Fitting a nanobody to an ant Longin domain

A surface that mixes oily side chains, exposed backbone and charges of both signs poses an awkward chemical problem. A binder has to cover the oily parts while finding partners for the polar groups it takes away from water. Here that surface belongs to a CCZ1/INTU/HSP4 first Longin domain-containing protein from ants (Formicidae), possibly just one domain of it, and the binder is a nanobody. All the structures and binding effects below are inferred by computation, with none observed in an experiment.

The target sequence is: MTSKFEISLEHFYIFNGTYAKKEGEAKKKILYYYPEKDLDVQIKNIGLSEAIIKFTESFNPGQPCDYCHTHKTRQIYYQPEPNFWMVMVCL

The starting nanobody is: QVQLVESGGGLVQPGGSLRLSCAASRSISSLIDVGWYRQAPGKERESVASHLLGRFIVYADSVKGRFTISRDNAKNTVYLQMNSLKPEDTAVYYCTTQELGRRRRSWGQGTQVTVSS

The two are predicted to dock like this:
Amino acid sequence: MTSKFEISLEHFYIFNGTYAKKEGEAKKKILYYYPEKDLDVQIKNIGLSEAIIKFTESFNPGQPCDYCHTHKTRQIYYQPEPNFWMVMVCL
Amino acid sequence: QVQLVESGGGLVQPGGSLRLSCAASRSISSLIDVGWYRQAPGKERESVASHLLGRFIVYADSVKGRFTISRDNAKNTVYLQMNSLKPEDTAVYYCTTQELGRRRRSWGQGTQVTVSS
Repeated sequence: MTSKFEISLEHFYIFNGTYAKKEGEAKKKILYYYPEKDLDVQIKNIGLSEAIIKFTESFNPGQPCDYCHTHKTRQIYYQPEPNFWMVMVCL
Repeated sequence: QVQLVESGGGLVQPGGSLRLSCAASRSISSLIDVGWYRQAPGKERESVASHLLGRFIVYADSVKGRFTISRDNAKNTVYLQMNSLKPEDTAVYYCTTQELGRRRRSWGQGTQVTVSS
């Protein structure tokens, strides 16, 4: 029997930043986004995660971001392959 | 492309129960998510209950404690048990999934749930 966990999820997405090669191609980064939201909301939230990833790397070089705790959320970051990110944002 | 067929909707009195079923055309165990959204007249579709990554269950706050999502992987079927139904639960309920790398979600045709005295 597989364990099931009920969670309070704000959003969950999978993206690869290298898929947006030109300005205006931000939607190409998005491989999966939960729950359904307007595209501009998806791009904004993914952009925030990209900023957090970059900030974390500059502060701890060589240590990829895997967990971030903000005032209102817990954010779990996972990089299964280079440039691919899975981000789960829980309340 | 995954095809989804809902069933089990109907008219029920407040406080009653319904069980929705969703048959999928391929294995649901390989999908990132599978779950239920609903749309009431004049409102945007909203997530009701979802299984994520075969491990996490998410409910809308308005249905917690009353609705239970489950699935039978052998039958490629997802269920939504709806108890203590209220008039505000009246909506078309859609089974849905999004496959990795596809921008659009797959949706069933929907099943009407009406809760009325």

Numbering is sequential along each chain and follows no antibody scheme. At the outset, the nanobody's CDR2 loop runs along target K4 to L9, CDR1 and CDR3 meet target L31 and Y32, and the framework reaches target Y34 and E36. Each candidate is built from, and compared with, the best design so far, called the working design.

The first candidate, L52I/V58I, ranks far worse. In CDR2, L52 rests against target Y34 and V58 against target I7 and L9, but the variant has no reliable placement on the target. Both replacements stay hydrophobic, which suggests that shape matters at one or both positions.

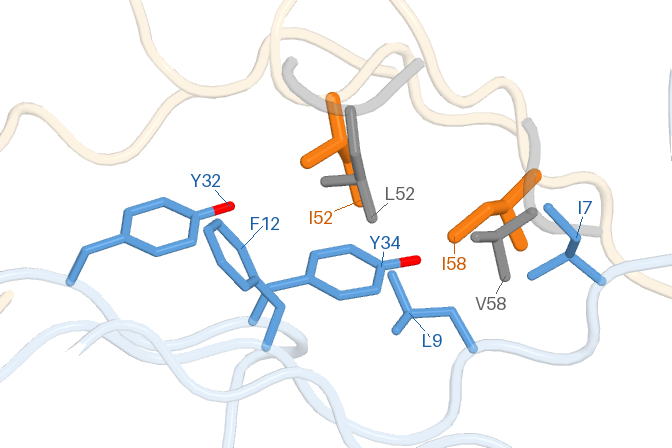
L52I/V58I near target I7, L9 and Y34, with old side chains in gray, new ones in orange and target residues in blue. Only one of the repeated predictions is pictured each time, with dashes for its possible hydrogen bonds; the discussion ignores those that don't recur across predictions.

With V34I/R102L, the modelled interface improves. Binder position 34, in CDR1, has no stable target contact before or after, and position 102, in CDR3, only grazes target L31 either way. Binder L52 shifts from target Y34 to F12, while binder R55 and L100 lose packing against target F5 and I14 respectively. These contacts do not explain the gain. Both replacements enter the working design.

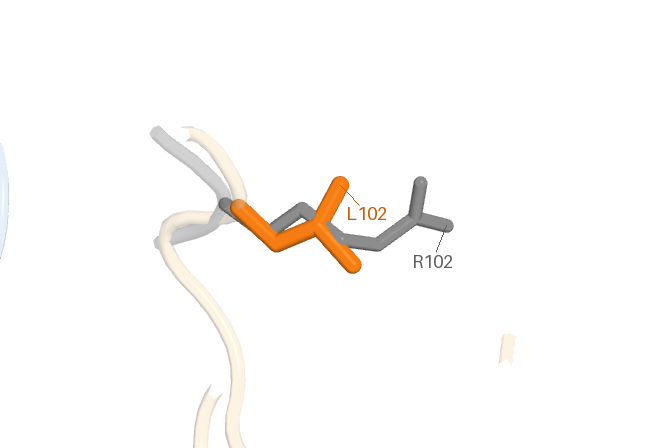
R102L, with no target residue near enough to be drawn.

V58P/Y59H comes out far behind in the prediction. V58 covers target I7 and L9, and its CDR2 neighbor Y59 leans on target E6. No dependable complex emerges with the replacements. Proline may distort this extended stretch, though the smaller ring of histidine could also contribute.

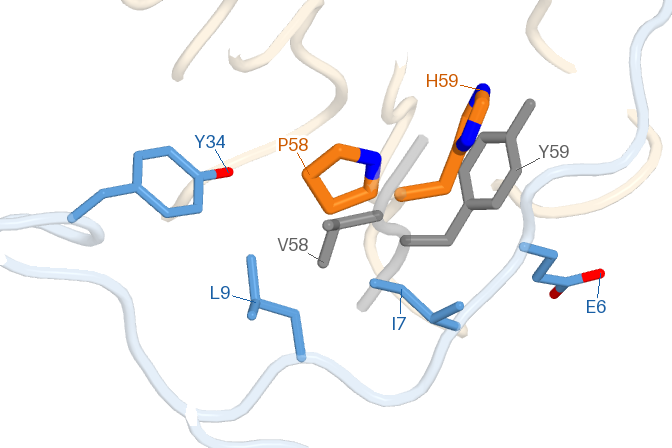
V58P/Y59H beside target E6, I7 and L9.

F56Q is expected to be a much weaker binder. The CDR2 phenylalanine nestles among target F5, I7 and M88, and with glutamine the model cannot settle on an arrangement. A polar amide is probably a poor substitute for a flat ring in such oily surroundings.

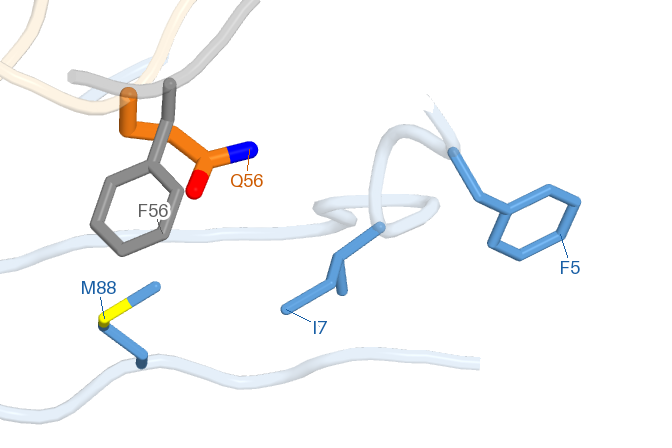
F56Q among target F5, I7 and M88.

I57P/G101A is computed to be highly unfavorable. I57 touches target K4 and makes backbone hydrogen bonds with target F5 and I7, whereas G101 in CDR3 has no lasting contact in the working design. The variant's position is uncertain. Proline lacks the amide hydrogen that such pairing uses, making it the likelier culprit, although it is not tested alone.

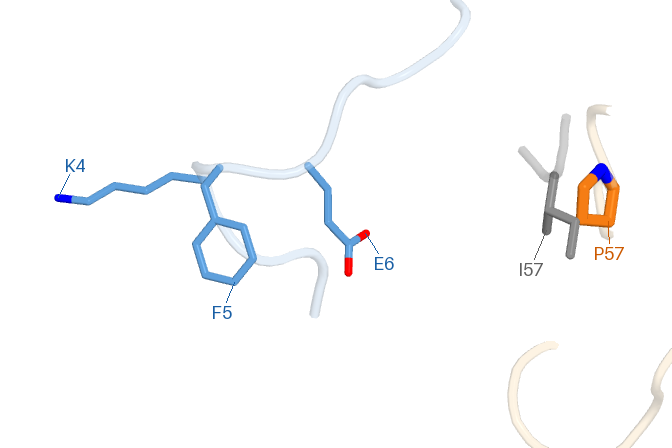
I57P alongside target K4, F5 and E6.

H51Y leaves the ranking essentially unchanged. The CDR2 histidine only brushes target K4, and tyrosine finds no consistent partner. Binder L52 regains its contact with target Y34, to no evident benefit, and the working design keeps histidine.

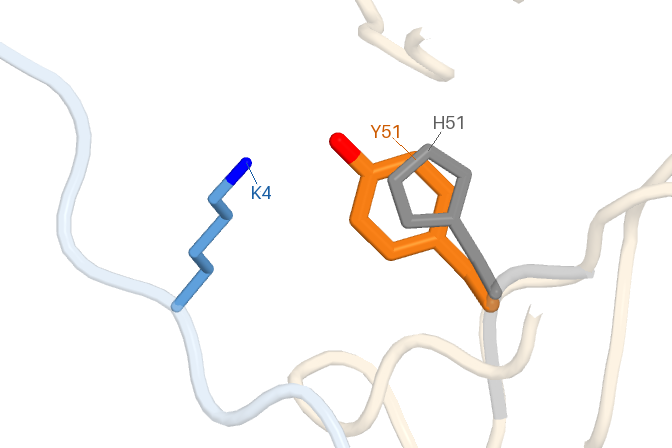
H51Y near target K4.

H51D/G101T comes out ahead in the prediction. Aspartate turns the glancing contact with target K4 into a salt bridge, while position 101 still has no regular partner. Binder L52 moves from target F12 back to Y34, and binder R103 gains packing against target L31. The charge pair is a plausible source of the gain, but threonine's share cannot be separated. Both replacements are carried forward.

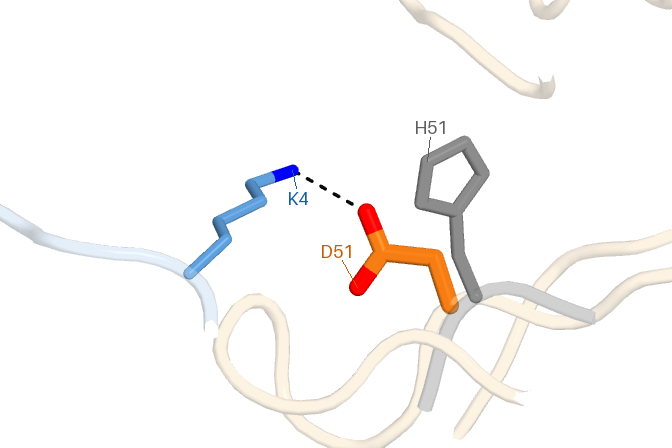
H51D next to target K4.

R55G ranks far worse. This CDR2 arginine forms a backbone hydrogen bond with target F5, and the glycine variant cannot be placed with confidence. Glycine could make the same bond in principle, so its extra flexibility may be loosening the loop.

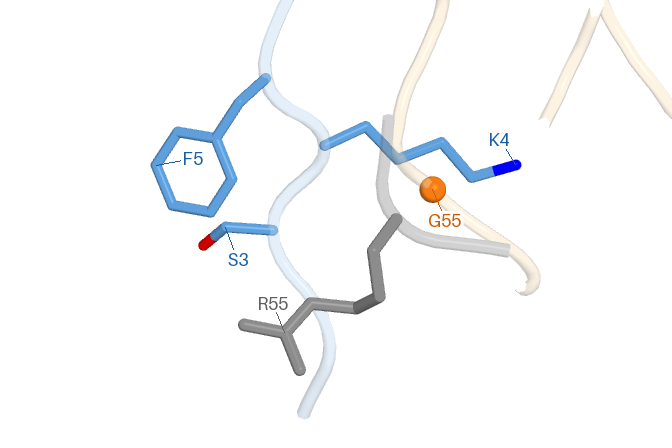
R55G laid onto the earlier design's pose, near target S3, K4 and F5.

Under F56L/R103G, the modelled interface deteriorates severely. The candidate gives up the ring between target F5, I7 and M88, along with a CDR3 arginine that lies against target Y19 and L31 and hydrogen-bonds to the backbone of target K28. No clear binding arrangement remains. Leucine may fill the ring's space poorly, but either loss could be responsible.

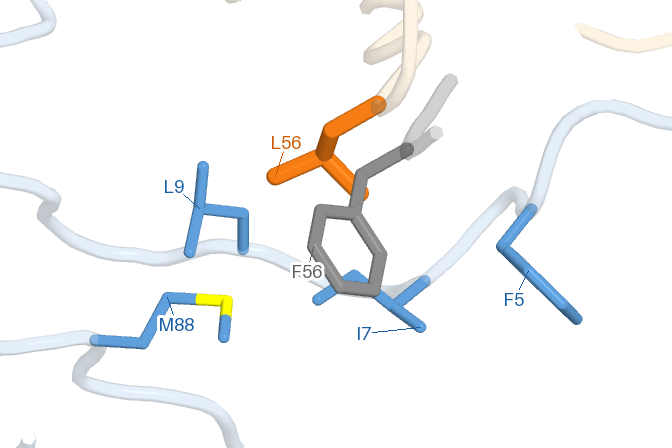
F56L facing target F5, I7, L9 and M88.

G54N is expected to be a stronger binder. The CDR2 glycine hardly reaches target K4, while asparagine makes a hydrogen bond to it. As this replacement comes alone, it earns the credit, probably by giving the lysine another polar partner beside binder D51. N54 joins the working design.

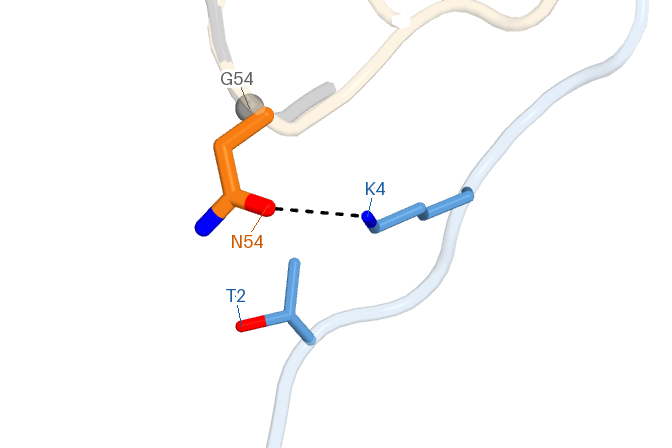
G54N near target T2 and K4.

The prediction puts L52V/R55W far behind. L52 sits against target Y34, and R55 now packs against target F5 as well as bonding to its backbone. The variant has no trustworthy placement. Valine may be too short or tryptophan too bulky, and the paired result cannot tell these apart.

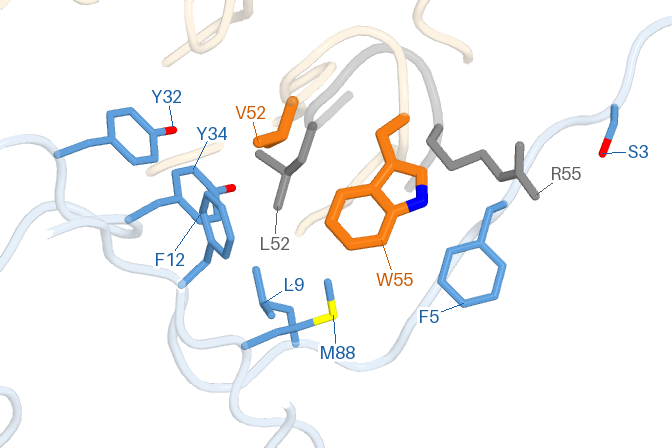
L52V/R55W with target F5, F12 and Y34 among the surrounding residues.

D51Q/R103I ranks much worse. Neutral glutamine loses the salt bridge to target K4, and isoleucine keeps neither the hydrogen bond to target K28 nor the packing on target L31. Binder N54 also loses its bond to K4. Binder L52 picks up target F12, and binder R71 no longer sits near the like charge of K4, but these changes apparently cannot offset the losses.

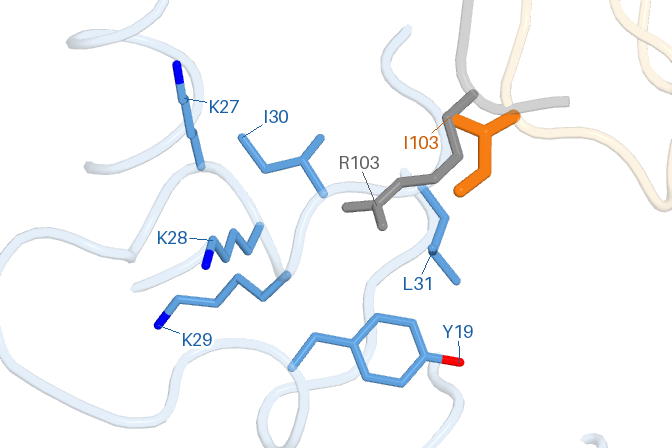
R103I near target Y19, K28 and L31.

I32M/Q98L is predicted to be a far weaker binder. Binder I32 in CDR1 touches target I14 and Y32, while Q98 in CDR3 rests on that same tyrosine and hydrogen-bonds to the backbone of target L31. The altered complex is poorly defined. Leucine's side chain cannot hydrogen-bond and methionine is more flexible than isoleucine, so either may unsettle this patch.

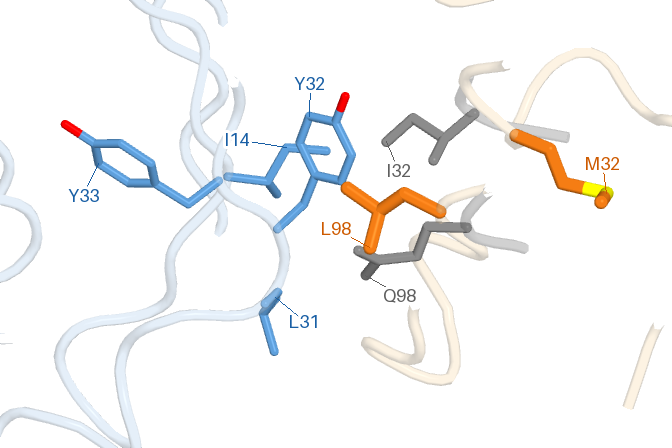
I32M/Q98L laid onto the earlier design's pose, near target I14, L31 and Y32.

R103E is computed to be unfavorable. Arginine's bond to the target K28 backbone and its packing on target L31 both disappear, and glutamate makes no lasting contact. A negative charge might seem suited to the target lysines nearby, but arginine's reach and ability to donate hydrogen bonds appear to matter more.

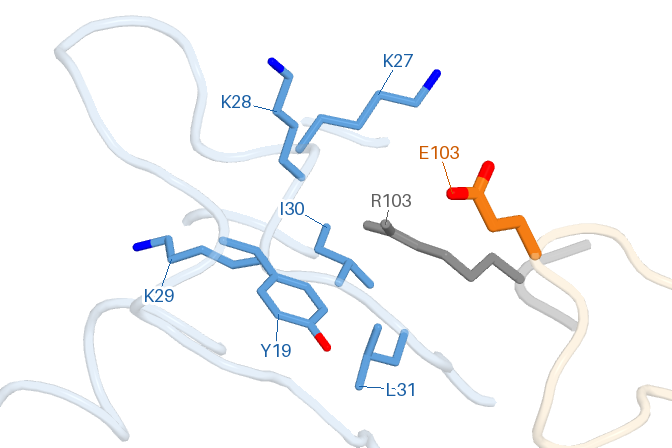
R103E near target K27, K28, K29 and L31.

R55G, now on the design containing N54, comes out far behind in the prediction. Arginine here provides both packing and backbone pairing with target F5, and glycine again leaves the placement unresolved. The added bond from neighboring N54 does not seem to make it dispensable.

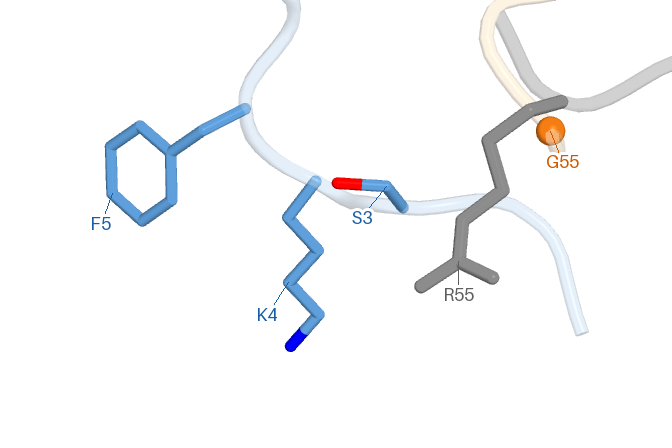
R55G beside target S3, K4 and F5.

With L52R, the modelled interface deteriorates sharply. Leucine's contact with target Y34 gives way to a complex with no convincing orientation. A long, charged side chain probably fits badly among these aromatic and oily residues. The isoleucine and valine candidates also fare poorly in the prediction, although each carries a second replacement.

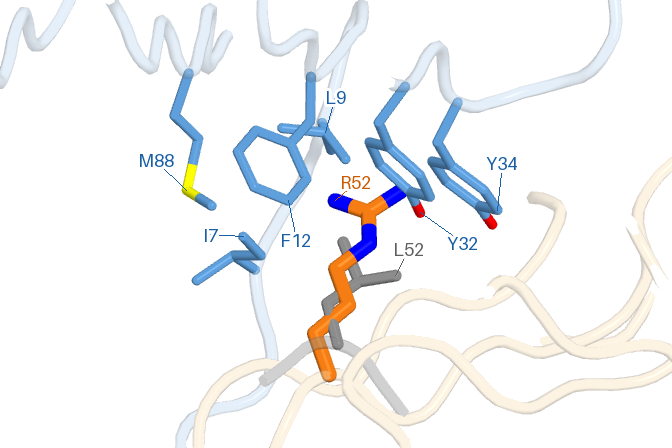
L52R laid onto the earlier design's pose, among target L9, F12, Y34 and M88.

N54R/Q98R ranks far worse. N54 hydrogen-bonds to target K4, and Q98 engages the target L31 backbone and Y32 ring, but the variant finds no reliable position. Arginine at 54 could repel the lysine, while at 98 it may be too long for glutamine's place.

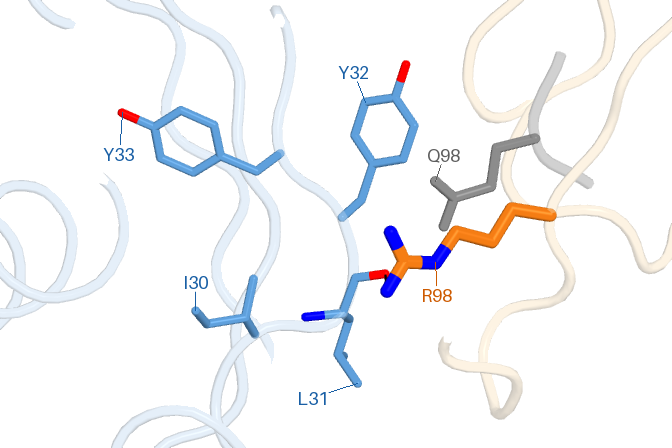
Q98R beside target L31, Y32 and Y33.

I57Y/V58M is computed to be strongly unfavorable. The original pair pairs with the backbone of target F5 and I7 and packs against target K4, I7 and L9, whereas the variant's placement is unclear. Both replacements are larger and lack the branching near the backbone that favors an extended strand, so crowding or poorer pairing could be involved.

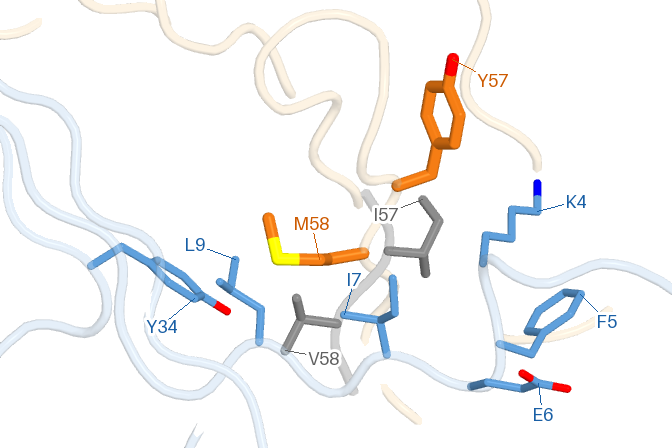
I57Y/V58M along target K4, F5, E6, I7 and L9.

The best design overall carries V34I/H51D/G54N/G101T/R102L. It ranks far better than the starting nanobody, although its predicted interface is only moderately certain.

Its sequence is: QVQLVESGGGLVQPGGSLRLSCAASRSISSLIDIGWYRQAPGKERESVASDLLNRFIVYADSVKGRFTISRDNAKNTVYLQMNSLKPEDTAVYYCTTQELTLRRRSWGQGTQVTVSS

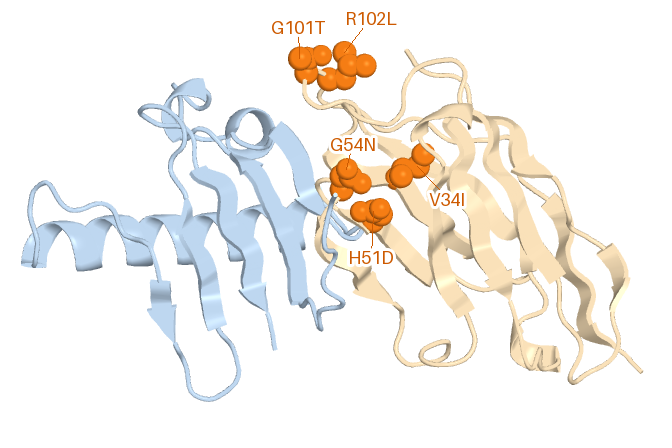
The whole final complex, with the target in pale blue, the binder in pale orange and side chains that differ from the start as orange spheres.

For this target, the predictions favor a CDR2 that pairs its backbone with target F5 and I7, keeping R55 and the compact, branched I57 and V58. They favor an aromatic ring at binder 56 against target F5, I7 and M88, leucine at 52 against target Y34, and acidic or neutral polar partners for target K4, as D51 and N54 provide. Beyond CDR2, the favored design keeps hydrophobic I32 against target I14 and Y32, with Q98 and R103 hydrogen-bonding to the backbone of target L31 and K28. Binder D33, S47, S50 and R45 supply polar contacts to target Y32, Y34 and E36, but go untested.

The predictions argue against glycine at binder 55, a polar amide at 56, arginine at 52 and glutamate at 103. Proline or extra bulk at 57 and 58 also looks risky, though that evidence comes only from paired replacements.